A helical minibinder against an archaeal HxlR-type domain protein

The binder covered a mostly nonpolar surface, fringed with lysines, formed by a short helical stretch near the target's N-terminus and a long helix toward its C-terminus. The target was an HTH hxlR-type domain-containing protein from unclassified Theionarchaea, possibly a single domain of it, and the binder had 77 residues in four helices.

Target sequence: MEDTQEKEPLKILFSKGTKEMLAFTVEKGAVRHKDLLQFGNPHLVNGRLQYLYSHGLLQHHFVKDDARREWYEPTEKGRKVLTCMLYLEEVVVRDFAGPCHVLAGDR

Starting binder: SSSSSRSVRRAAEAFERLANLMPDPEESGRAMYEELKSEEMAERLREAGMTEENIRRKHRMMELVYEEYLRRRRRRQ

In silico complex, binder last:
């Protein structure tokens, strides 16, 4: 019942910050919560992280030794999702911009 | 116009792969389409320097992509 009314899970995937956080995590291989605050306030970042790890795009880790240390790593699914998102955006955006006009002189 | 058809097919494949990663691929595809055409996404494109005309072209491209995605999904049944 909830799935028909709740478009939020997929809306979050394309919402501001999500792609950037996922891409950054894939680039770095492992990130901490504080490393992601460049993409939004703590409330936004927490929500995006919850979405990403609950859907299997990131893997959540923590170590009891420090009690405060936790980090995130990308999953194989997360890498595939990122690749598809980037491909979709590049194909659609590039087509609109690429053949715009060569007569504009580009300079 | 017709020069866009290979881009449409490729984008529809990416769209389909994203939708299939979710529990309800058909609903997920519709939600993604609505989000990619949303005013929020349009605002992001303006921040990236796109003109209103280019945004309208992107929306027309997304319509073609979604139609191709639906066509592919129906043929799998």
């Amino acid at each position: 019942m909830e799935d028909t009314q709740e478009k939020e899970p997929l809306k979050i995937l394309f919402s501001k910050g999500t792609k950037e956080m996922l891409a950054f995590t894939v680039e770095k291989g492992a990130v901490r919560h504080k490393d992601l605050l460049q993409f939004g306030n703590p409330h936004l970042v927490n929500g995006r992280l919850q979405y990403l790890y609950s859907h299997g795009l990131l893997q959540h880790h923590f170590v009891k030794d420090d009690a405060r240390r936790e980090w995130y790593e990308p999953t194989e699914k997360g890498r595939k999702v990122l690749t598809c998102m980037l491909y979709l955006e590049e194909v659609v955006v590039r087509d609109f911009a690429g053949p715009c006009h060569v007569l504009a002189g580009d300079r | 116009s017709s020069s866009s058809s290979r881009s449409v097919r490729r984008a529809a494949e990416a769209f389909e792969r994203l939708a299939n990663l979710m529990p309800d691929p058909e609903e997920s595809g519709r939600a993604m389409y609505e989000e990619l055409k949303s005013e929020e996404m349009a605002e992001r494109l303006r921040e990236a320097g796109m003109t209103e005309e280019n945004i309208r072209r992107k929306h027309r491209m997304m319509e073609l992509v979604y139609e191709e995605y639906l066509r592919r999904r129906r043929r799998r049944q």

All structures and outcomes here came from computer prediction, and real binding may differ. Each candidate was made from, and compared with, the best design up to that point, called the reference.

Changing A to Q at position 31, in the binder's second helix, was predicted to strengthen binding. The alanine had rested against target K7 and L10. Glutamine kept L10, reached P9 and hydrogen-bonded to the backbone of K7, so its longer, amide-tipped side chain probably suited the exposed backbone there. This candidate became the reference.

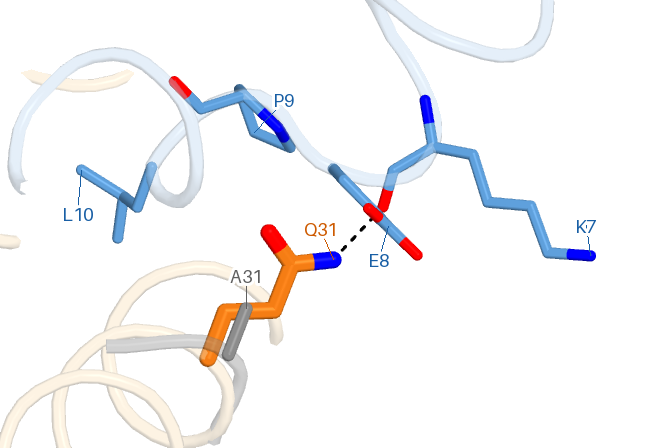
A to Q at position 31 beside target K7, E8, P9 and L10, with the old side chain gray, the new one orange and target residues blue. These views use one predicted model apiece and draw its polar contacts as dashes; the description keeps to bonds found in a majority of the models.

Going from Q to I at position 31 was expected to compromise binding. The model could not place this candidate with confidence, so its contacts were unknown. Isoleucine's side chain cannot hydrogen-bond to target K7 as glutamine's had, a plausible cause. Q31 stayed.

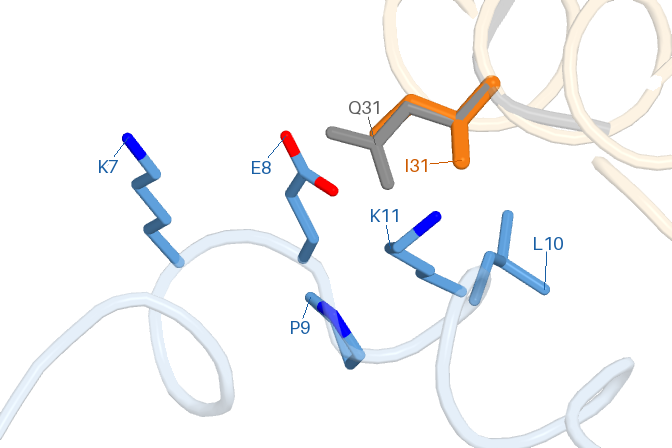
Q to I at position 31, with target residues K7 through K11.

The change of L to V at position 18, in the first helix, gave a much looser predicted binder than the reference. Leucine had lain against target V81 and C84, and with valine no reliable arrangement of the complex emerged. Valine is shorter and branches next to the backbone, so it may have fallen short of that nonpolar surface. L18 was kept.

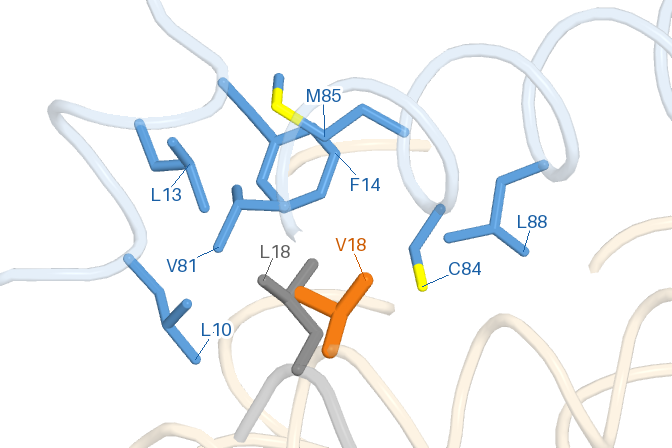
L to V at position 18, facing target L13, F14, V81, C84 and M85.

R to H at position 17, also in the first helix, was expected to lower affinity and was not adopted. Both side chains touched target C84. Elsewhere, binder L21 lost target V81 while binder Q31 gained target E8. The ring may have disturbed the seating of the helix, but the contacts gave no clear explanation.

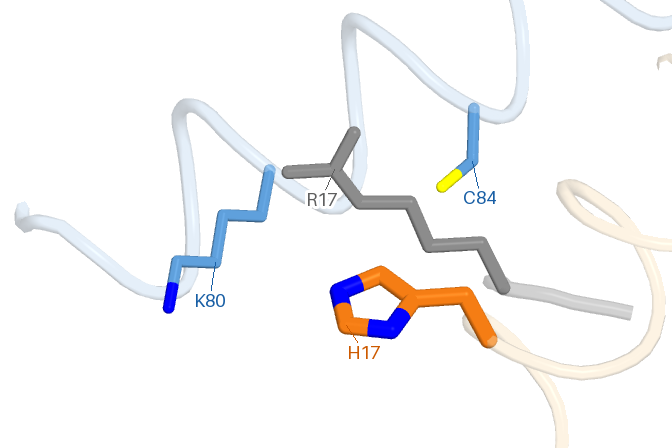
R to H at position 17, near target K80 and C84.

After L to F at position 21 together with M to L at position 32, predicted affinity was roughly maintained. At the end of the first helix, L21 had touched target K80 and V81 and made a backbone hydrogen bond to K77. Phenylalanine lost that bond and K80 but spread over H55, L57, K77 and V81. In the second helix, L32 met target L10 and F14 just as methionine had. Gains and losses may have cancelled, and neither change was kept.

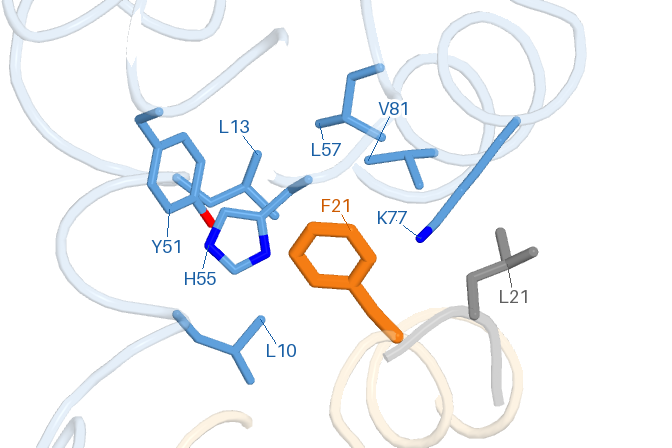
L to F at position 21, among target H55, L57, K77 and V81.

On its own, M to I at position 32 was predicted to strengthen binding, and this candidate became the reference. Its partners were still target L10 and F14, so no new contact explained the gain. Isoleucine is less flexible than methionine and may have fitted that greasy patch more snugly.

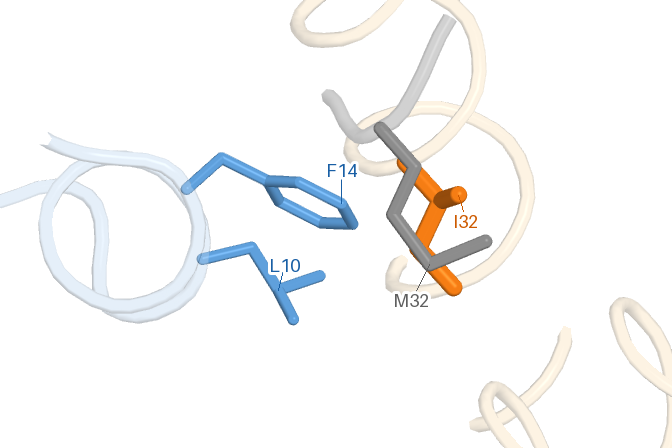
M to I at position 32, against target L10 and F14.

The pairing of F to I at position 15 with M to F at position 22 ranked above the reference in predicted binding. In the first helix, F15 had leaned on target L88, which isoleucine only grazed. In the following loop, F22 kept methionine's contact with target L10 and added L13. Binder L18 also reached L13, binder S7 met target F96, and binder R10 formed a salt bridge with target D95, while binder L21 and L36 lost their packing against target K77 and F14, respectively. Fuller coverage of L13 may have helped, though neither change could be credited alone. Both were carried forward.

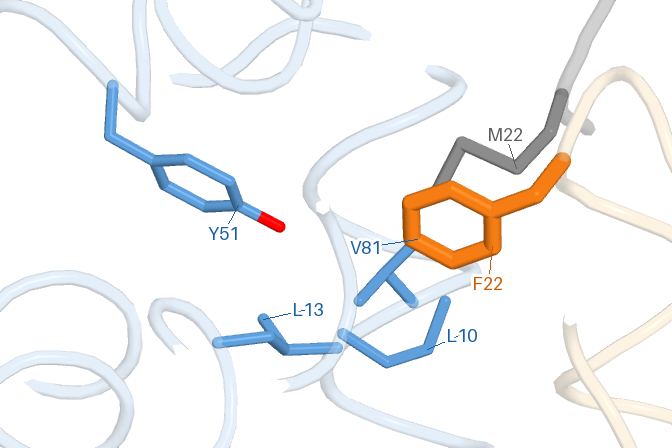
M to F at position 22, near target L10, L13, Y51 and V81.

Changing L to V at position 45, in the third helix, would probably have left binding much as it was. Either side chain only brushed target V93, so there seemed to be little to lose by shortening it. The reference kept leucine.

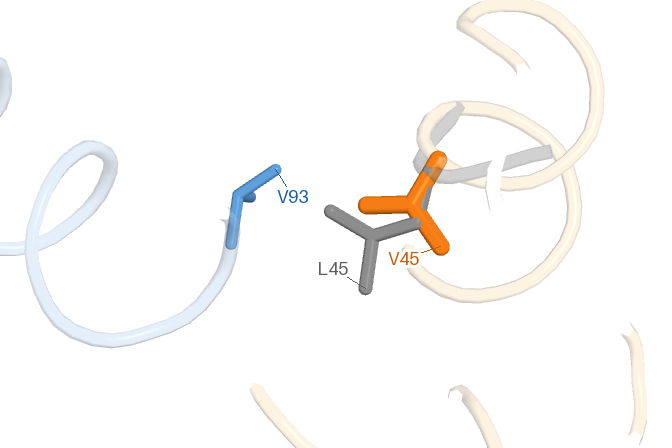
L to V at position 45, beside target V93.

N to Q at position 54, in the fourth helix, gave about as tight a predicted binder as the reference and was set aside. Both amides lay against target A97, and the extra methylene found no new partner. Binder S7 gained a hydrogen bond to target D95, while binder M50 lost target V93.

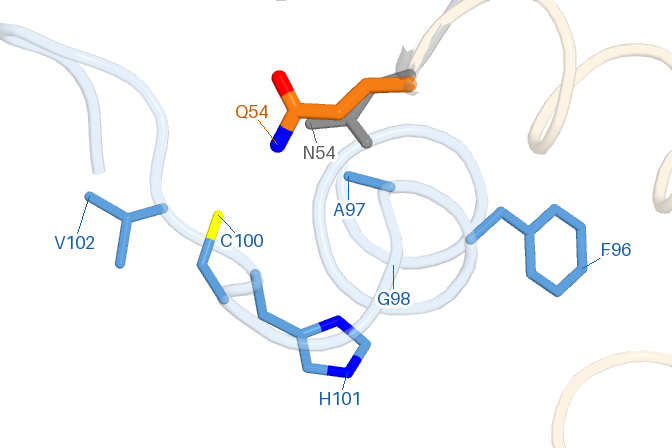
N to Q at position 54, near target F96, A97 and G98.

R to I at position 57 plus K to R at position 58, both in the fourth helix, was expected to leave affinity essentially intact. R57 had skimmed target F96 and G98, and isoleucine found no lasting partner. K58 had rested on target V92 and F96, which arginine met only lightly. Binder M62 picked up F96, and binder M50 traded target V93 for C100, suggesting that this edge could rearrange cheaply. Neither change was retained.

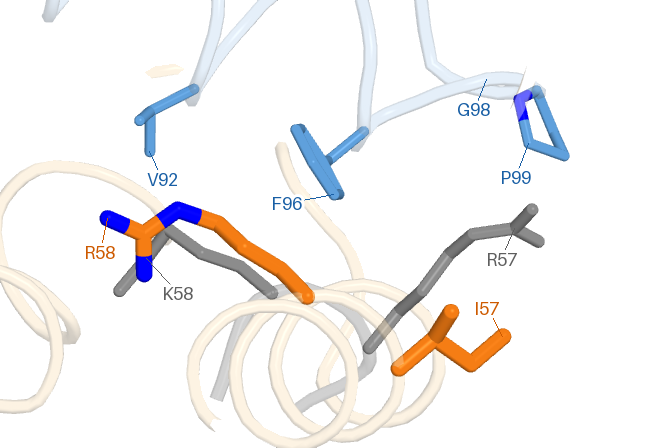
R to I at position 57 and K to R at position 58, with target V92, F96, G98 and P99.

Following L to V at position 18 combined with N to T at position 54, predicted affinity fell sharply, and the pair was dropped. In this reference L18 touched target L13, F14, V81, C84 and M85, whereas valine held only C84. Threonine lost target A97, and binder A14 and L21 came away from target Y87 and K80. Since valine alone had been very costly earlier, it was the likelier cause.

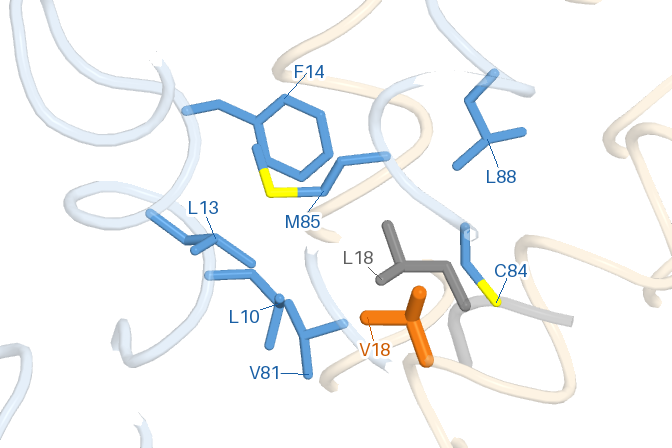
L to V at position 18, with target L13, F14, V81, C84 and M85.

Changing F to T at position 22 was predicted to weaken binding greatly. The ring had covered target L10 and L13, but the small, polar threonine held on to nothing consistently. Binder L18 also lost target M85, and binder S28 lost target L10. This loop position appeared to need a large hydrophobic side chain, and F22 stayed.

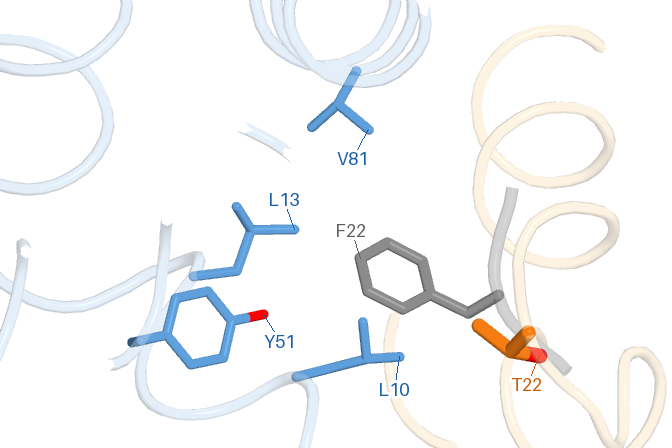
F to T at position 22, near target L10, L13, Y51 and V81.

S to Y at position 7 with L to I at position 18, both in the first helix, ranked below the reference in predicted binding. The binder shifted on the target, with tyrosine meeting target Y87 where serine had met F96. Isoleucine, like valine, kept only target C84 of leucine's partners. As it matches leucine in size, its branching near the backbone may have been at fault, although the tyrosine could also have caused the shift. Both changes were discarded.

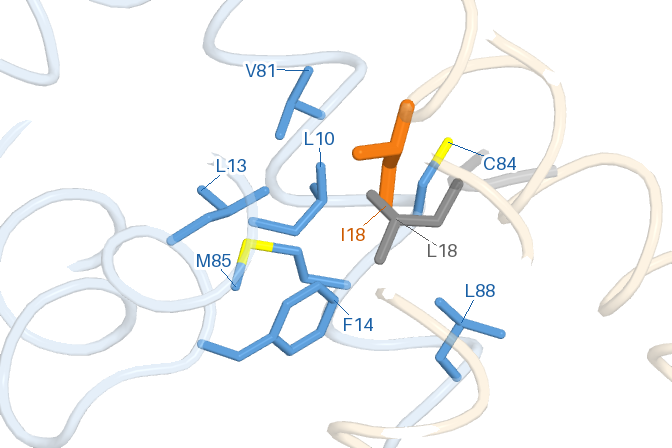
L to I at position 18, facing target L13, F14, V81, C84 and M85.

Changing I to Y at position 32 was expected to compromise binding severely. Isoleucine had touched target L10 and F14, while tyrosine kept F14 and exchanged L10 for L88. Neighbors in the second helix let go too, with binder Q31 losing target L10 and binder E35 losing target K11. The bulky, hydroxyl-tipped ring probably fitted poorly where aliphatic side chains had sat well. I32 remained.

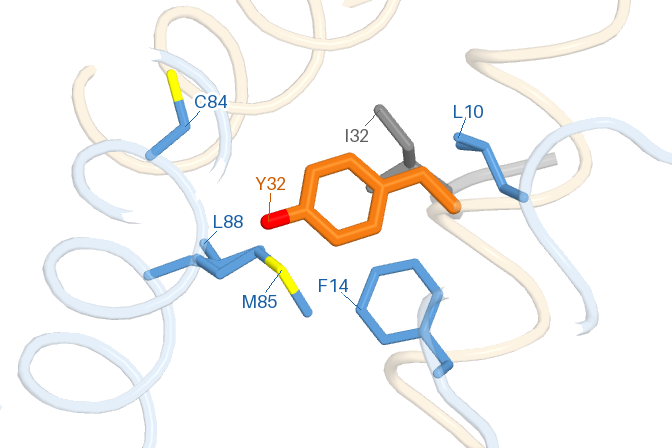
I to Y at position 32, among target L10, F14 and L88.

R to L at position 17 gave a predicted binder about as tight as the reference, so arginine stayed. It had made only glancing contact with target C84 and Y87, and leucine just reached C84. The charge therefore seemed dispensable, and the earlier setback with histidine may have reflected its shape. The salt bridge from binder R10 to target D95 disappeared at no evident cost.

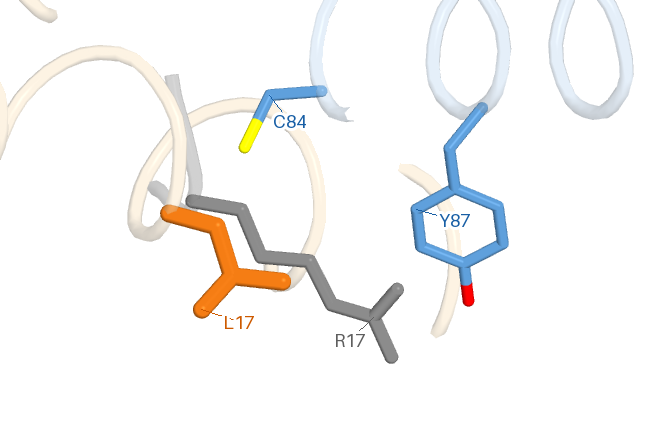
R to L at position 17, beside target C84 and Y87.

L to E at position 21 was expected to leave affinity about the same and was not adopted. Leucine had touched target K80 and V81. Glutamate kept V81, lay along K77 and made a backbone hydrogen bond to it. Its methylenes could plausibly supply some packing, with nearby lysines making the charge tolerable.

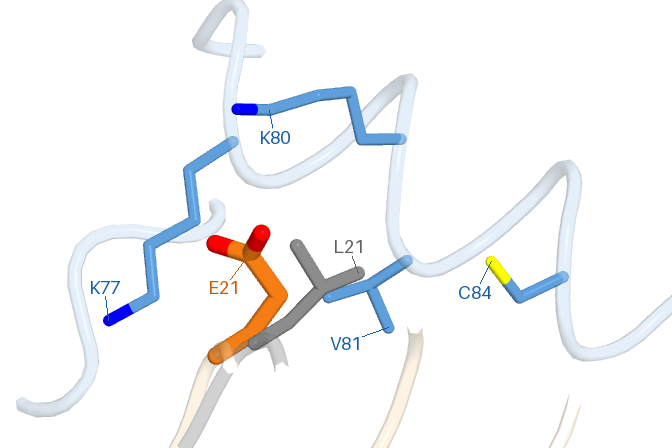
L to E at position 21, with target K77, K80, V81 and C84.

With S to P at position 3 and V to A at position 65, predicted affinity increased. Position 3, in the binder's N-terminal tail, had no stable target contact either way. V65, in the fourth helix, had touched target F96, and alanine did not. Binder S7 and K58 also lost F96, and binder R10 lost its salt bridge, but binder L36 and M61 both gained target V92. The binder may have settled closer to V92, though the two changes were not tested separately. Both were kept.

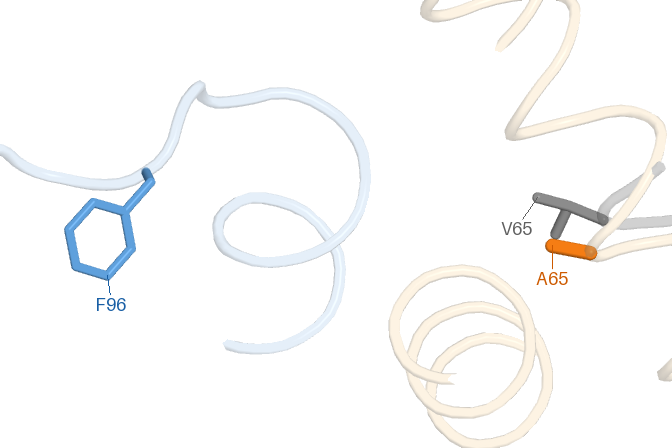
V to A at position 65, next to target F96.

That candidate was the best overall, with a confidently modelled interface and predicted binding far better than the start's. It differed from the start at P3, I15, F22, Q31, I32 and A65.

Final binder: SSPSSRSVRRAAEAIERLANLFPDPEESGRQIYEELKSEEMAERLREAGMTEENIRRKHRMMELAYEEYLRRRRRRQ

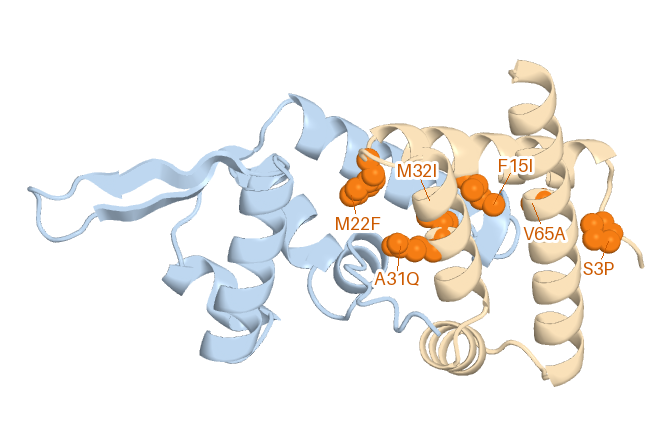
The final complex, with the target pale blue, the binder pale orange and side chains that differ from the start as orange spheres.

Overall, the predictions favored close hydrophobic packing from three binder positions. These were leucine at 18, against target L13, F14, C84 and M85; a large nonpolar residue such as phenylalanine at 22, over target P9, L10, L13 and V81; and a moderately sized aliphatic residue, preferably isoleucine, at 32, on target L10 and F14. They also favored glutamine at 31, where it could hydrogen-bond to the target's backbone, at L10 in the final model. Around these, binder A14 lay on target Y87 and L88, binder L36, M61 and M62 covered target V92, and binder K58 paired with target D95.

The predictions disfavored valine and probably isoleucine at binder position 18, threonine at 22, tyrosine at 32, isoleucine at 31 and histidine at 17. Positions 21, 45, 54, 57 and 58 appeared more forgiving, and neither binder R10's salt bridge nor contact with target F96 seemed necessary.